# Nanobody variants against a bacterial RelE/ParE family toxin

The target was a bacterial type II toxin-antitoxin system toxin of the RelE/ParE family.

Target sequence: MTRIALAARVADDARRLVAYLLEHDAASVQRKLAGIFQAIDALADNPLMGRAVHGGFRELVIGRDASGYLALYRYAPLDDTVYVLAIRSQREAGYLESLF

Starting nanobody, numbered sequentially along the chain: EVQLLESGGGEVQPGGSLRLSCAASGFIDDPLMMSWYRQAPGKQREWVSTILLEGVEEYAESVKGRFTISRDNAKNTLYLQMSSLRAEDTAVYYCAAYFKLPGDYEYRRYWGQGTLVTVKP

Co-folded model of the target and the binder:
Amino acid sequence: MTRIALAARVADDARRLVAYLLEHDAASVQRKLAGIFQAIDALADNPLMGRAVHGGFRELVIGRDASGYLALYRYAPLDDTVYVLAIRSQREAGYLESLF
Amino acid sequence: EVQLLESGGGEVQPGGSLRLSCAASGFIDDPLMMSWYRQAPGKQREWVSTILLEGVEEYAESVKGRFTISRDNAKNTLYLQMSSLRAEDTAVYYCAAYFKLPGDYEYRRYWGQGTLVTVKP
């Protein structure tokens, strides 16, 4: 199956999301964080599932409504790998730092 | 090369308990997410439990209250404590983790070989 690789900053993104949830909605931390990574794992079966965005990237919508999350990724067909570049909540104003 | 190795499977009576372990065979850097999956004969692999950053735990509804995931950070070992086992828990149990190998800049997902748990009727 398609491989999944996470950029190093994804760990920092996940820590930021956990910190926000612990402060504002601690009861949902386990469910929401597990849901994010389960959705990312599903890209191995459907690497083009996310919507196409500028620059040849794709964006996976995770969860329902404005309390959901987004994962920015690209699919590299030549090595059959999904590269996840960043994750964020839909409440954030874009990806917090320049990715490139 | 680093491998994930499960152990602790075996035969058990209904209502019994087992503890599964998953250990890495080499150096790993900052594991991001560690999970248990299972696959019963003739079925698709299903998610069981995950332990995430900062010790965040989540469980499939079918195992909540009966299974407990834990991690020994000093040993880079993942555990699954299973109790109140039922016939439907019979499966090969796999561990999976996202981690980096030395010299890598990205996390990749690795799978163990699996350990069989059989709950006798």

All structures and binding outcomes are computed predictions, not measurements.

## p.Glu106Phe

The first candidate replaced binder Glu106 in CDR3, which rested against target Tyr83. With p.Glu106Phe installed, the nanobody was predicted to be a far superior binder and became the running best.

The ring contacted target Ala5, Leu6, Ala7, Tyr83 and Leu85, a largely nonpolar patch that probably suited it better than a carboxylate. The gain came despite the loss of a salt bridge from binder Asp30 to target Arg15 and a hydrogen bond from binder Tyr98 to target Asp41.

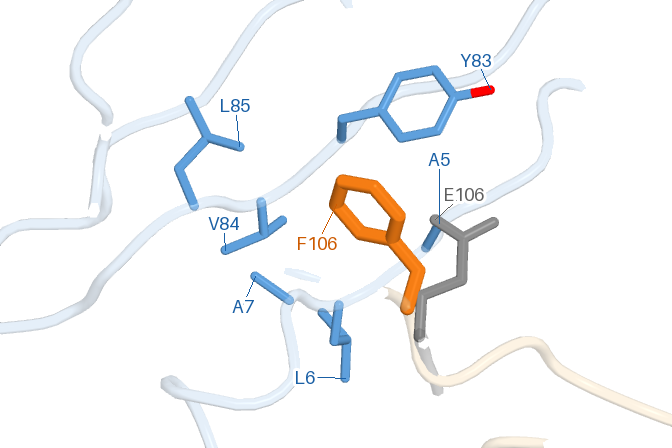
p.Glu106Phe, with the old side chain gray, the new one orange, and target residues including Leu6, Tyr83 and Leu85 blue. In every panel, a dashed line is a polar contact in that particular model; some don't hold up in repeat predictions, and the text doesn't count them.

## p.Tyr98Leu and p.Tyr107Val

Both CDR3 tyrosines touched target Leu6; binder Tyr107 also formed a backbone hydrogen bond with it and contacted target Ala8 and Ala11. The computed effect of replacing both was strongly unfavorable for binding.

No reliable bound arrangement emerged. The smaller side chains may have left the interface underfilled, but neither change could be blamed individually.

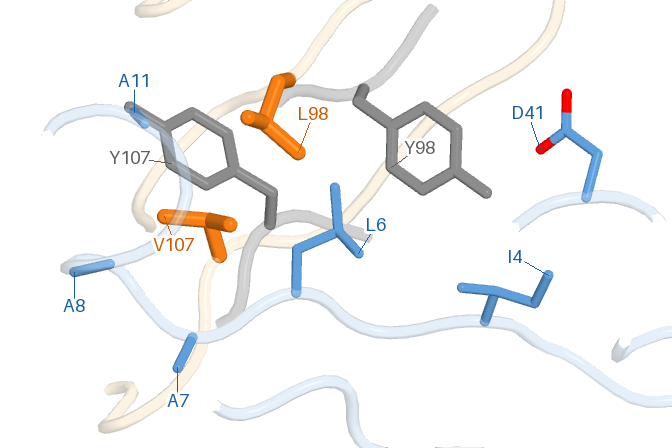
p.Tyr98Leu and p.Tyr107Val with target Ile4, Leu6, Ala8 and Ala11.

## p.Leu53Tyr

Binder Leu53 in CDR2 grazed target Ala11 and Arg15. The modelled grip of the p.Leu53Tyr variant loosened relative to the running best.

Tyrosine only brushed target Ala14 and Arg15, apparently adding bulk without useful packing against this helix.

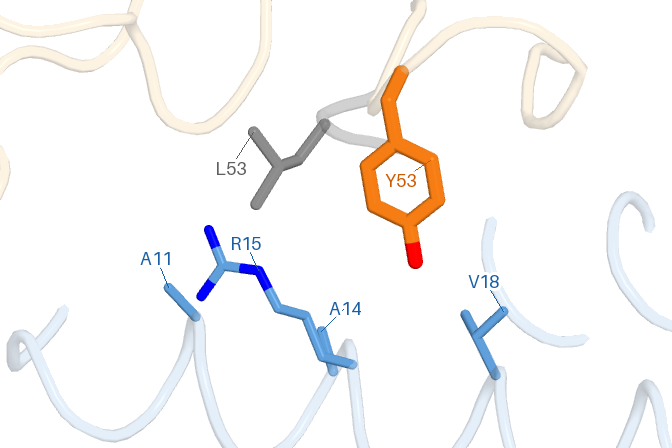
p.Leu53Tyr with target Ala11, Ala14, Arg15 and Val18.

## p.Glu57Thr and p.Arg108Ile

Binder Glu57 in CDR2 made a backbone hydrogen bond to target Gln30, while Arg108 in CDR3 skimmed target Ile4, Ala5 and Tyr83. Following both changes, the target was predicted to be bound worse than by the running best.

Binder Ile108 settled against target Ala5, and the bond at position 57 disappeared. This pair alone did not separate the two effects.

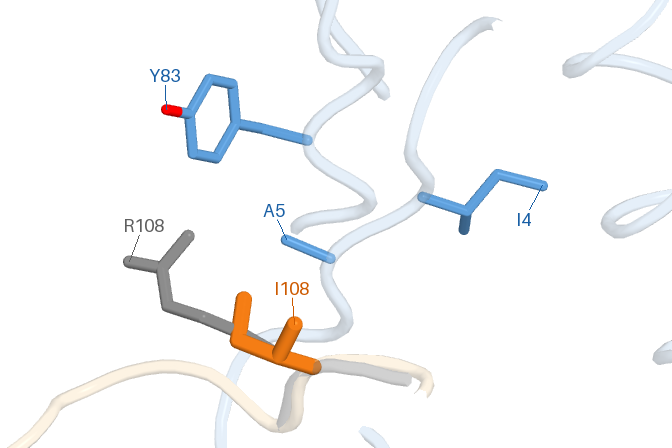
p.Arg108Ile with target Ile4, Ala5 and Tyr83.

## p.Asp29Gly and p.Glu57Thr

Binder Asp29 in CDR1 had no persistent target contact, whereas Glu57 bonded to target Gln30. With both changes installed, the candidate was predicted to be a roughly equivalent binder and was not adopted.

Binder Gly29 remained unengaged and Thr57 only grazed target Gln30, suggesting that the hydrogen bond was dispensable.

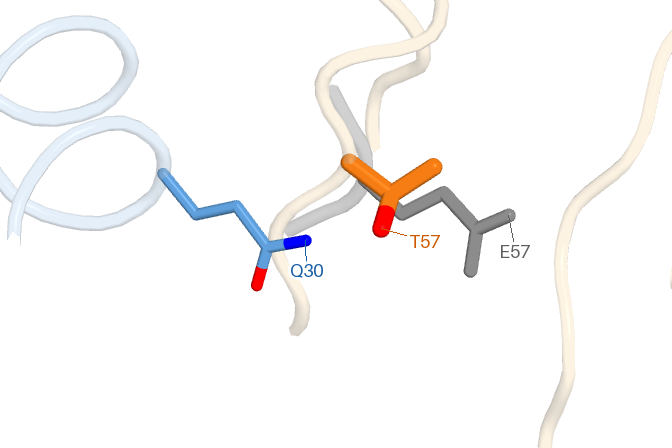
p.Glu57Thr with target Gln30.

## p.Leu32Ile and p.Tyr107Lys

Binder Leu32 in CDR1 and Tyr107 both lay against target Leu6 and Ala11, with the tyrosine also reaching Ala8. The predicted effect of this pair on binding was highly unfavorable.

Isoleucine added contacts with target Val10 and Phe37. Lysine kept the backbone bond to target Leu6 but lost the ring's packing, a plausible cause that was not isolated.

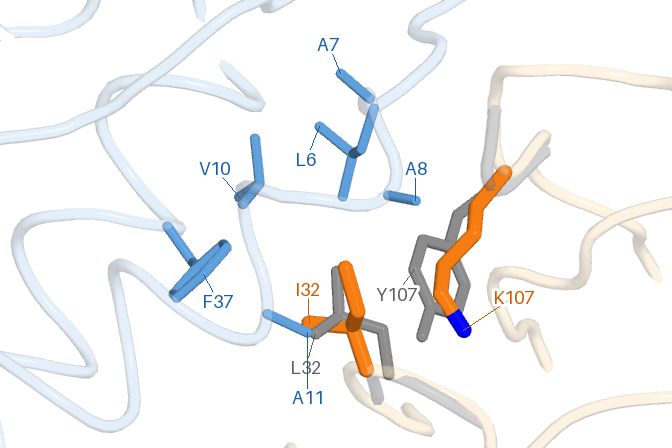
p.Leu32Ile and p.Tyr107Lys with target Leu6, Ala8, Ala11 and Phe37.

## p.Tyr98Trp and p.Phe106Ser

Binder Tyr98 touched target Leu6, and binder Phe106 covered the strand patch around target Tyr83. The double variant's computed grip loosened greatly.

Tryptophan additionally reached target Ile4, but serine retained only faint contact with target Ala5 and Leu6. Uncovering the nonpolar patch probably hurt, although tryptophan may also have contributed.

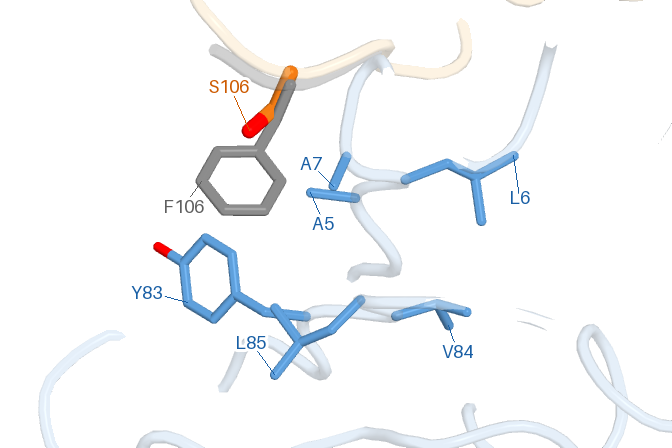
p.Phe106Ser with target Ala5, Leu6, Tyr83 and Leu85.

## p.Lys100Tyr

Binder Lys100 in CDR3 leaned on target Ala8. Following p.Lys100Tyr, the target was expected to be bound worse than by the running best.

Tyrosine touched the same alanine, so the contacts did not explain the decline.

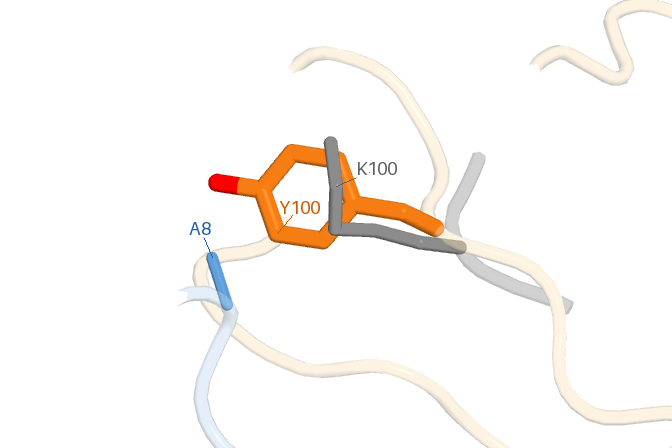
p.Lys100Tyr with target Ala8.

## p.Phe106Met

Binder Phe106 spanned target Ala5, Leu6, Ala7, Tyr83 and Leu85. With p.Phe106Met installed, the nanobody was predicted to be a far inferior binder.

Methionine kept these contacts except target Leu85. Elsewhere, binder Lys100 and Tyr105 lost their packing and backbone bond, respectively, with target Ala8, and restored polar links to target Arg15 and Asp41 did not compensate. The patch seemed to favor a broad, rigid ring over a flexible nonpolar chain.

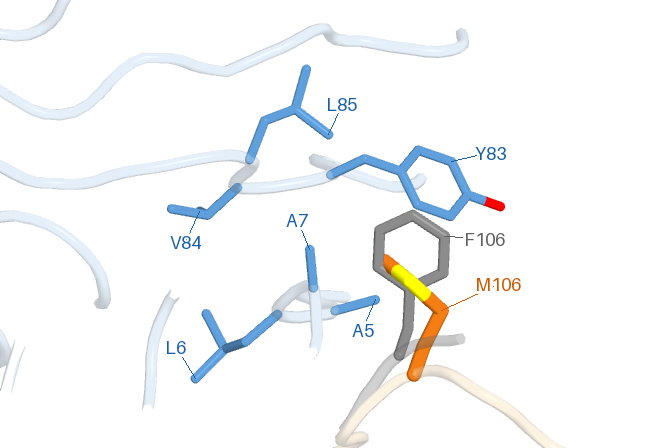
p.Phe106Met with target Ala5, Ala7, Tyr83 and Leu85.

## p.Arg108Ser

Binder Arg108 made only marginal contact with target Ile4, Ala5 and Tyr83. The computed effect of p.Arg108Ser was strongly unfavorable for binding.

Serine brushed target Arg3 and Ile4. Such light contacts did not account for so large a loss; arginine may have supported the loop's shape or supplied useful charge.

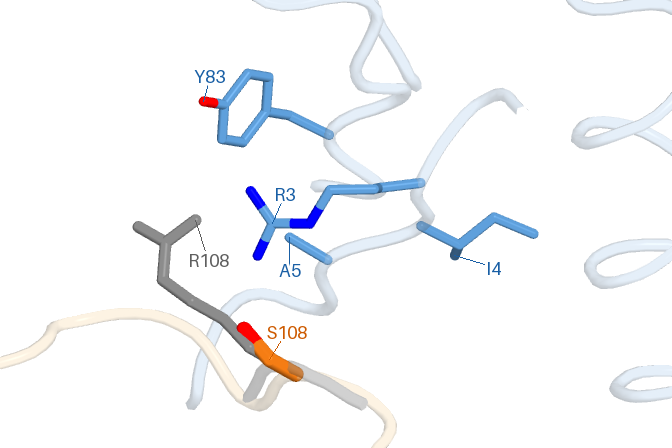
p.Arg108Ser with target Arg3, Ile4, Ala5 and Tyr83.

## p.Glu57Thr

This candidate changed only binder Glu57, the hydrogen-bond partner of target Gln30. Its predicted grip neither tightened nor loosened appreciably, and the running best stood.

Threonine again gave up the bond, while binder Leu53 gained packing against target Ala11. This neutrality pointed to p.Arg108Ile as the likely liability in their earlier pairing.

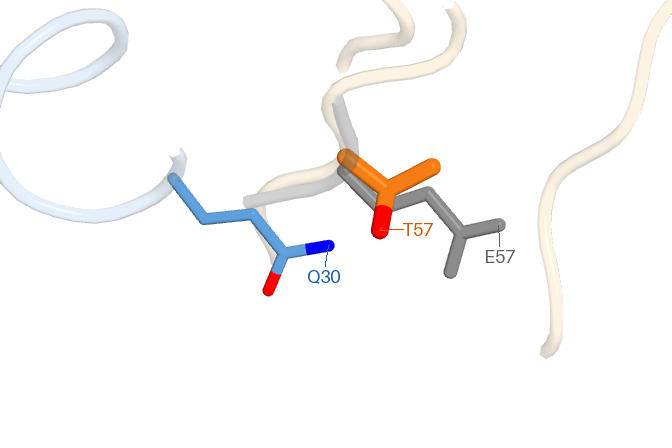
p.Glu57Thr beside target Gln30.

## p.Leu53Tyr and p.Glu54Asp

In CDR2, Leu53 lightly touched target Ala11 and Arg15, and binder Glu54 rested on target Val18. Following both changes, the target was predicted to be bound far worse than by the running best.

Tyrosine contacted target Ala14 and Arg15 and hydrogen-bonded to the latter's backbone, while the shorter aspartate scarcely reached target Val18 and Leu33. Shortening position 54 may have compounded the penalty already seen with tyrosine alone.

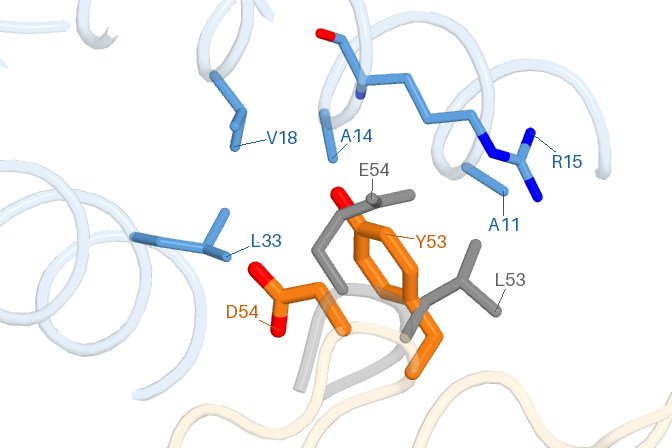
p.Leu53Tyr and p.Glu54Asp with target Ala14, Arg15, Val18 and Leu33.

## p.Glu58Leu and p.Tyr105Asp

Binder Glu58 in CDR2 contacted target Ala34, and Tyr105 in CDR3 shared a backbone hydrogen bond with target Ala8. With both changes installed, the candidate was predicted to be a superior binder and became the running best.

Leucine lay against target Gln30 and Leu33, whereas aspartate only skimmed target Leu6, Ala7 and Ala8. Binder Tyr37 regained a hydrogen bond to target Asp41, though binder Leu52 and Val56 lost packing against target Leu33. A nonpolar side chain plausibly suited this helix face, but neither change was tested alone.

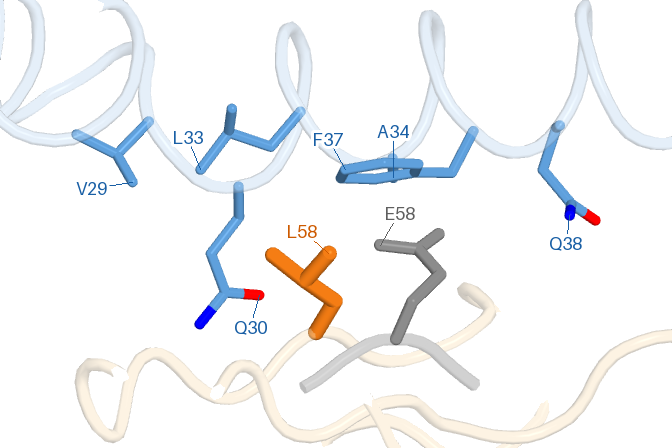
p.Glu58Leu with target Gln30, Leu33, Ala34 and Phe37.

## p.Tyr107Met and p.Arg108Phe

Binder Tyr107 covered target Leu6, Ala8 and Ala11, and binder Arg108 now rested on target Ala5. The modelled effect of replacing both was highly unfavorable for binding.

Methionine preserved the backbone bond but lost target Ala11, while phenylalanine added packing against target Tyr83. Losing the tyrosine ring, the arginine or both could have been responsible.

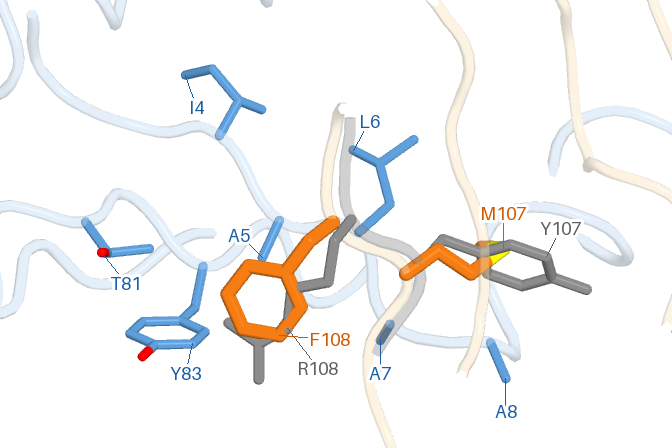
p.Tyr107Met and p.Arg108Phe with target Ala5, Leu6, Ala8 and Tyr83.

## p.Tyr98Leu

Binder Tyr98, which sat against target Leu6, was next replaced alone. The predicted grip of the p.Tyr98Leu variant loosened sharply.

Leucine still touched target Leu6, leaving the loss unexplained by contacts. Tyrosine's shape may have mattered, or its hydroxyl, since this residue bonded to target Asp41 in some models.

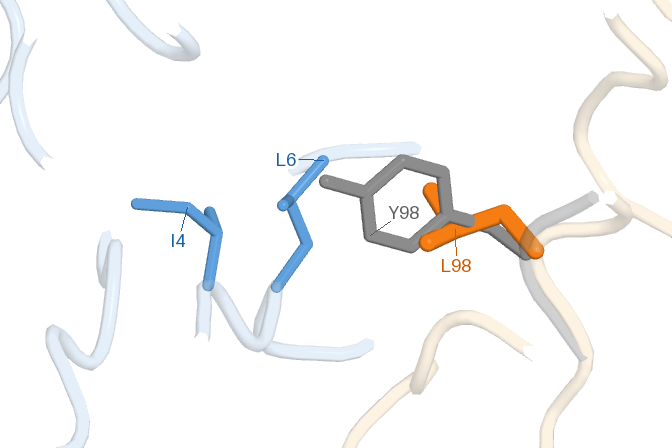
p.Tyr98Leu with target Ile4 and Leu6.

## p.Leu52Val and p.Val56Ile

In CDR2, Leu52 contacted target Phe37, while binder Val56 hardly reached target Val18, Val29 and Leu33. Following both changes, the target was predicted to be bound better than by the running best, and both were carried forward.

Valine retained contact with target Phe37, and isoleucine fitted against target Val18 and Leu33. Binder Leu53 also engaged target Ala14 and Arg15. Redistributing nonpolar bulk probably seated the loop more closely, although the individual contributions were unresolved.

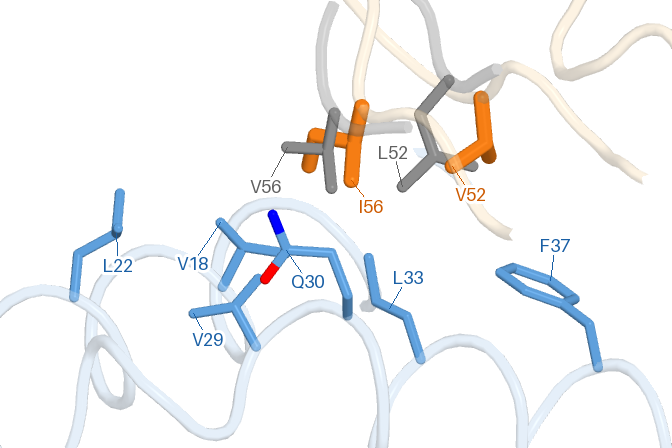
p.Leu52Val and p.Val56Ile with target Val18, Leu33 and Phe37.

## p.Leu53Met and p.Arg109Phe

Binder Leu53 now lay along target Ala11, Ala14 and Arg15, and Arg109 in CDR3 formed a salt bridge with target Asp41. With both changes installed, the nanobody was predicted to be a far inferior binder.

Methionine kept only target Arg15, and phenylalanine, unable to form the salt bridge, merely grazed target Ile4. Binder Trp47 and Val52 also lost their contacts with target Gln38 and Phe37, respectively. Lost charge pairing and reduced packing were both plausible causes.

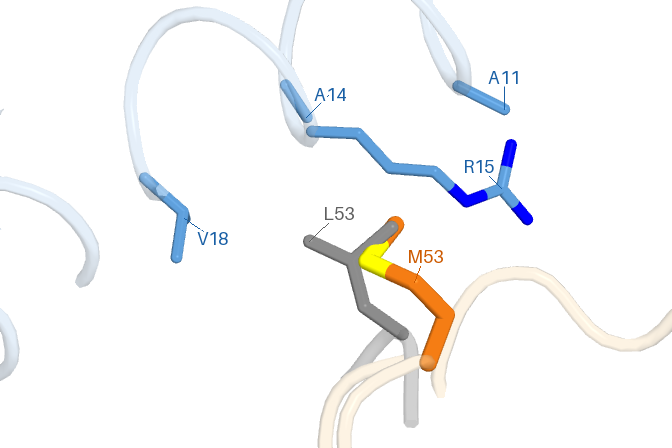
p.Leu53Met with target Ala11, Ala14, Arg15 and Val18.

## Combined changes

The overall best design carried p.Leu52Val, p.Val56Ile, p.Glu58Leu, p.Tyr105Asp and p.Glu106Phe. It was predicted to bind far better than the starting nanobody, with a confidently modelled interface.

Final sequence: EVQLLESGGGEVQPGGSLRLSCAASGFIDDPLMMSWYRQAPGKQREWVSTIVLEGIELYAESVKGRFTISRDNAKNTLYLQMSSLRAEDTAVYYCAAYFKLPGDDFYRRYWGQGTLVTVKP

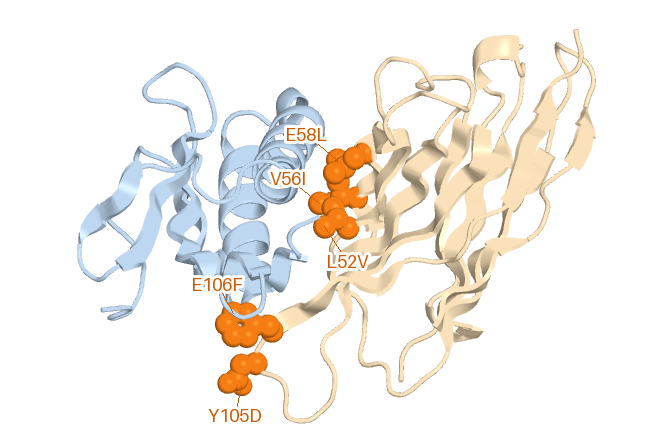
The final complex, with the target pale blue, the binder pale orange and side chains differing from the start as orange spheres.

## What the predictions favored

Along the target's strands, the predictions favored aromatic CDR3 residues: Phe106 over the patch from target Ala5 to Ala7 and the adjoining Tyr83 and Leu85, and binder Tyr98 and Tyr107 against target Leu6. In the final model, binder Asp105 and Tyr107 also made backbone hydrogen bonds with target Ala8 and Leu6, respectively.

Against the helices, they favored aliphatic binder residues: Val52 and Met33 on target Phe37, Leu32 and Leu53 on target Ala11, and Ile56 and Leu58 around target Leu33. Polar links completed the interface, with binder Arg109 and Tyr37 engaging target Asp41 and binder Glu54 pairing with target Arg15.

Binder position 57 tolerated threonine, alone or with glycine at 29. Single changes argued against tyrosine at 53 or 100, leucine at 98, methionine at 106 and serine at 108, where arginine was preferred despite its sparse contacts. Replacing binder Leu32, Glu54, Tyr107 or Arg109 also accompanied much weaker predicted binding, although that evidence came only from paired changes.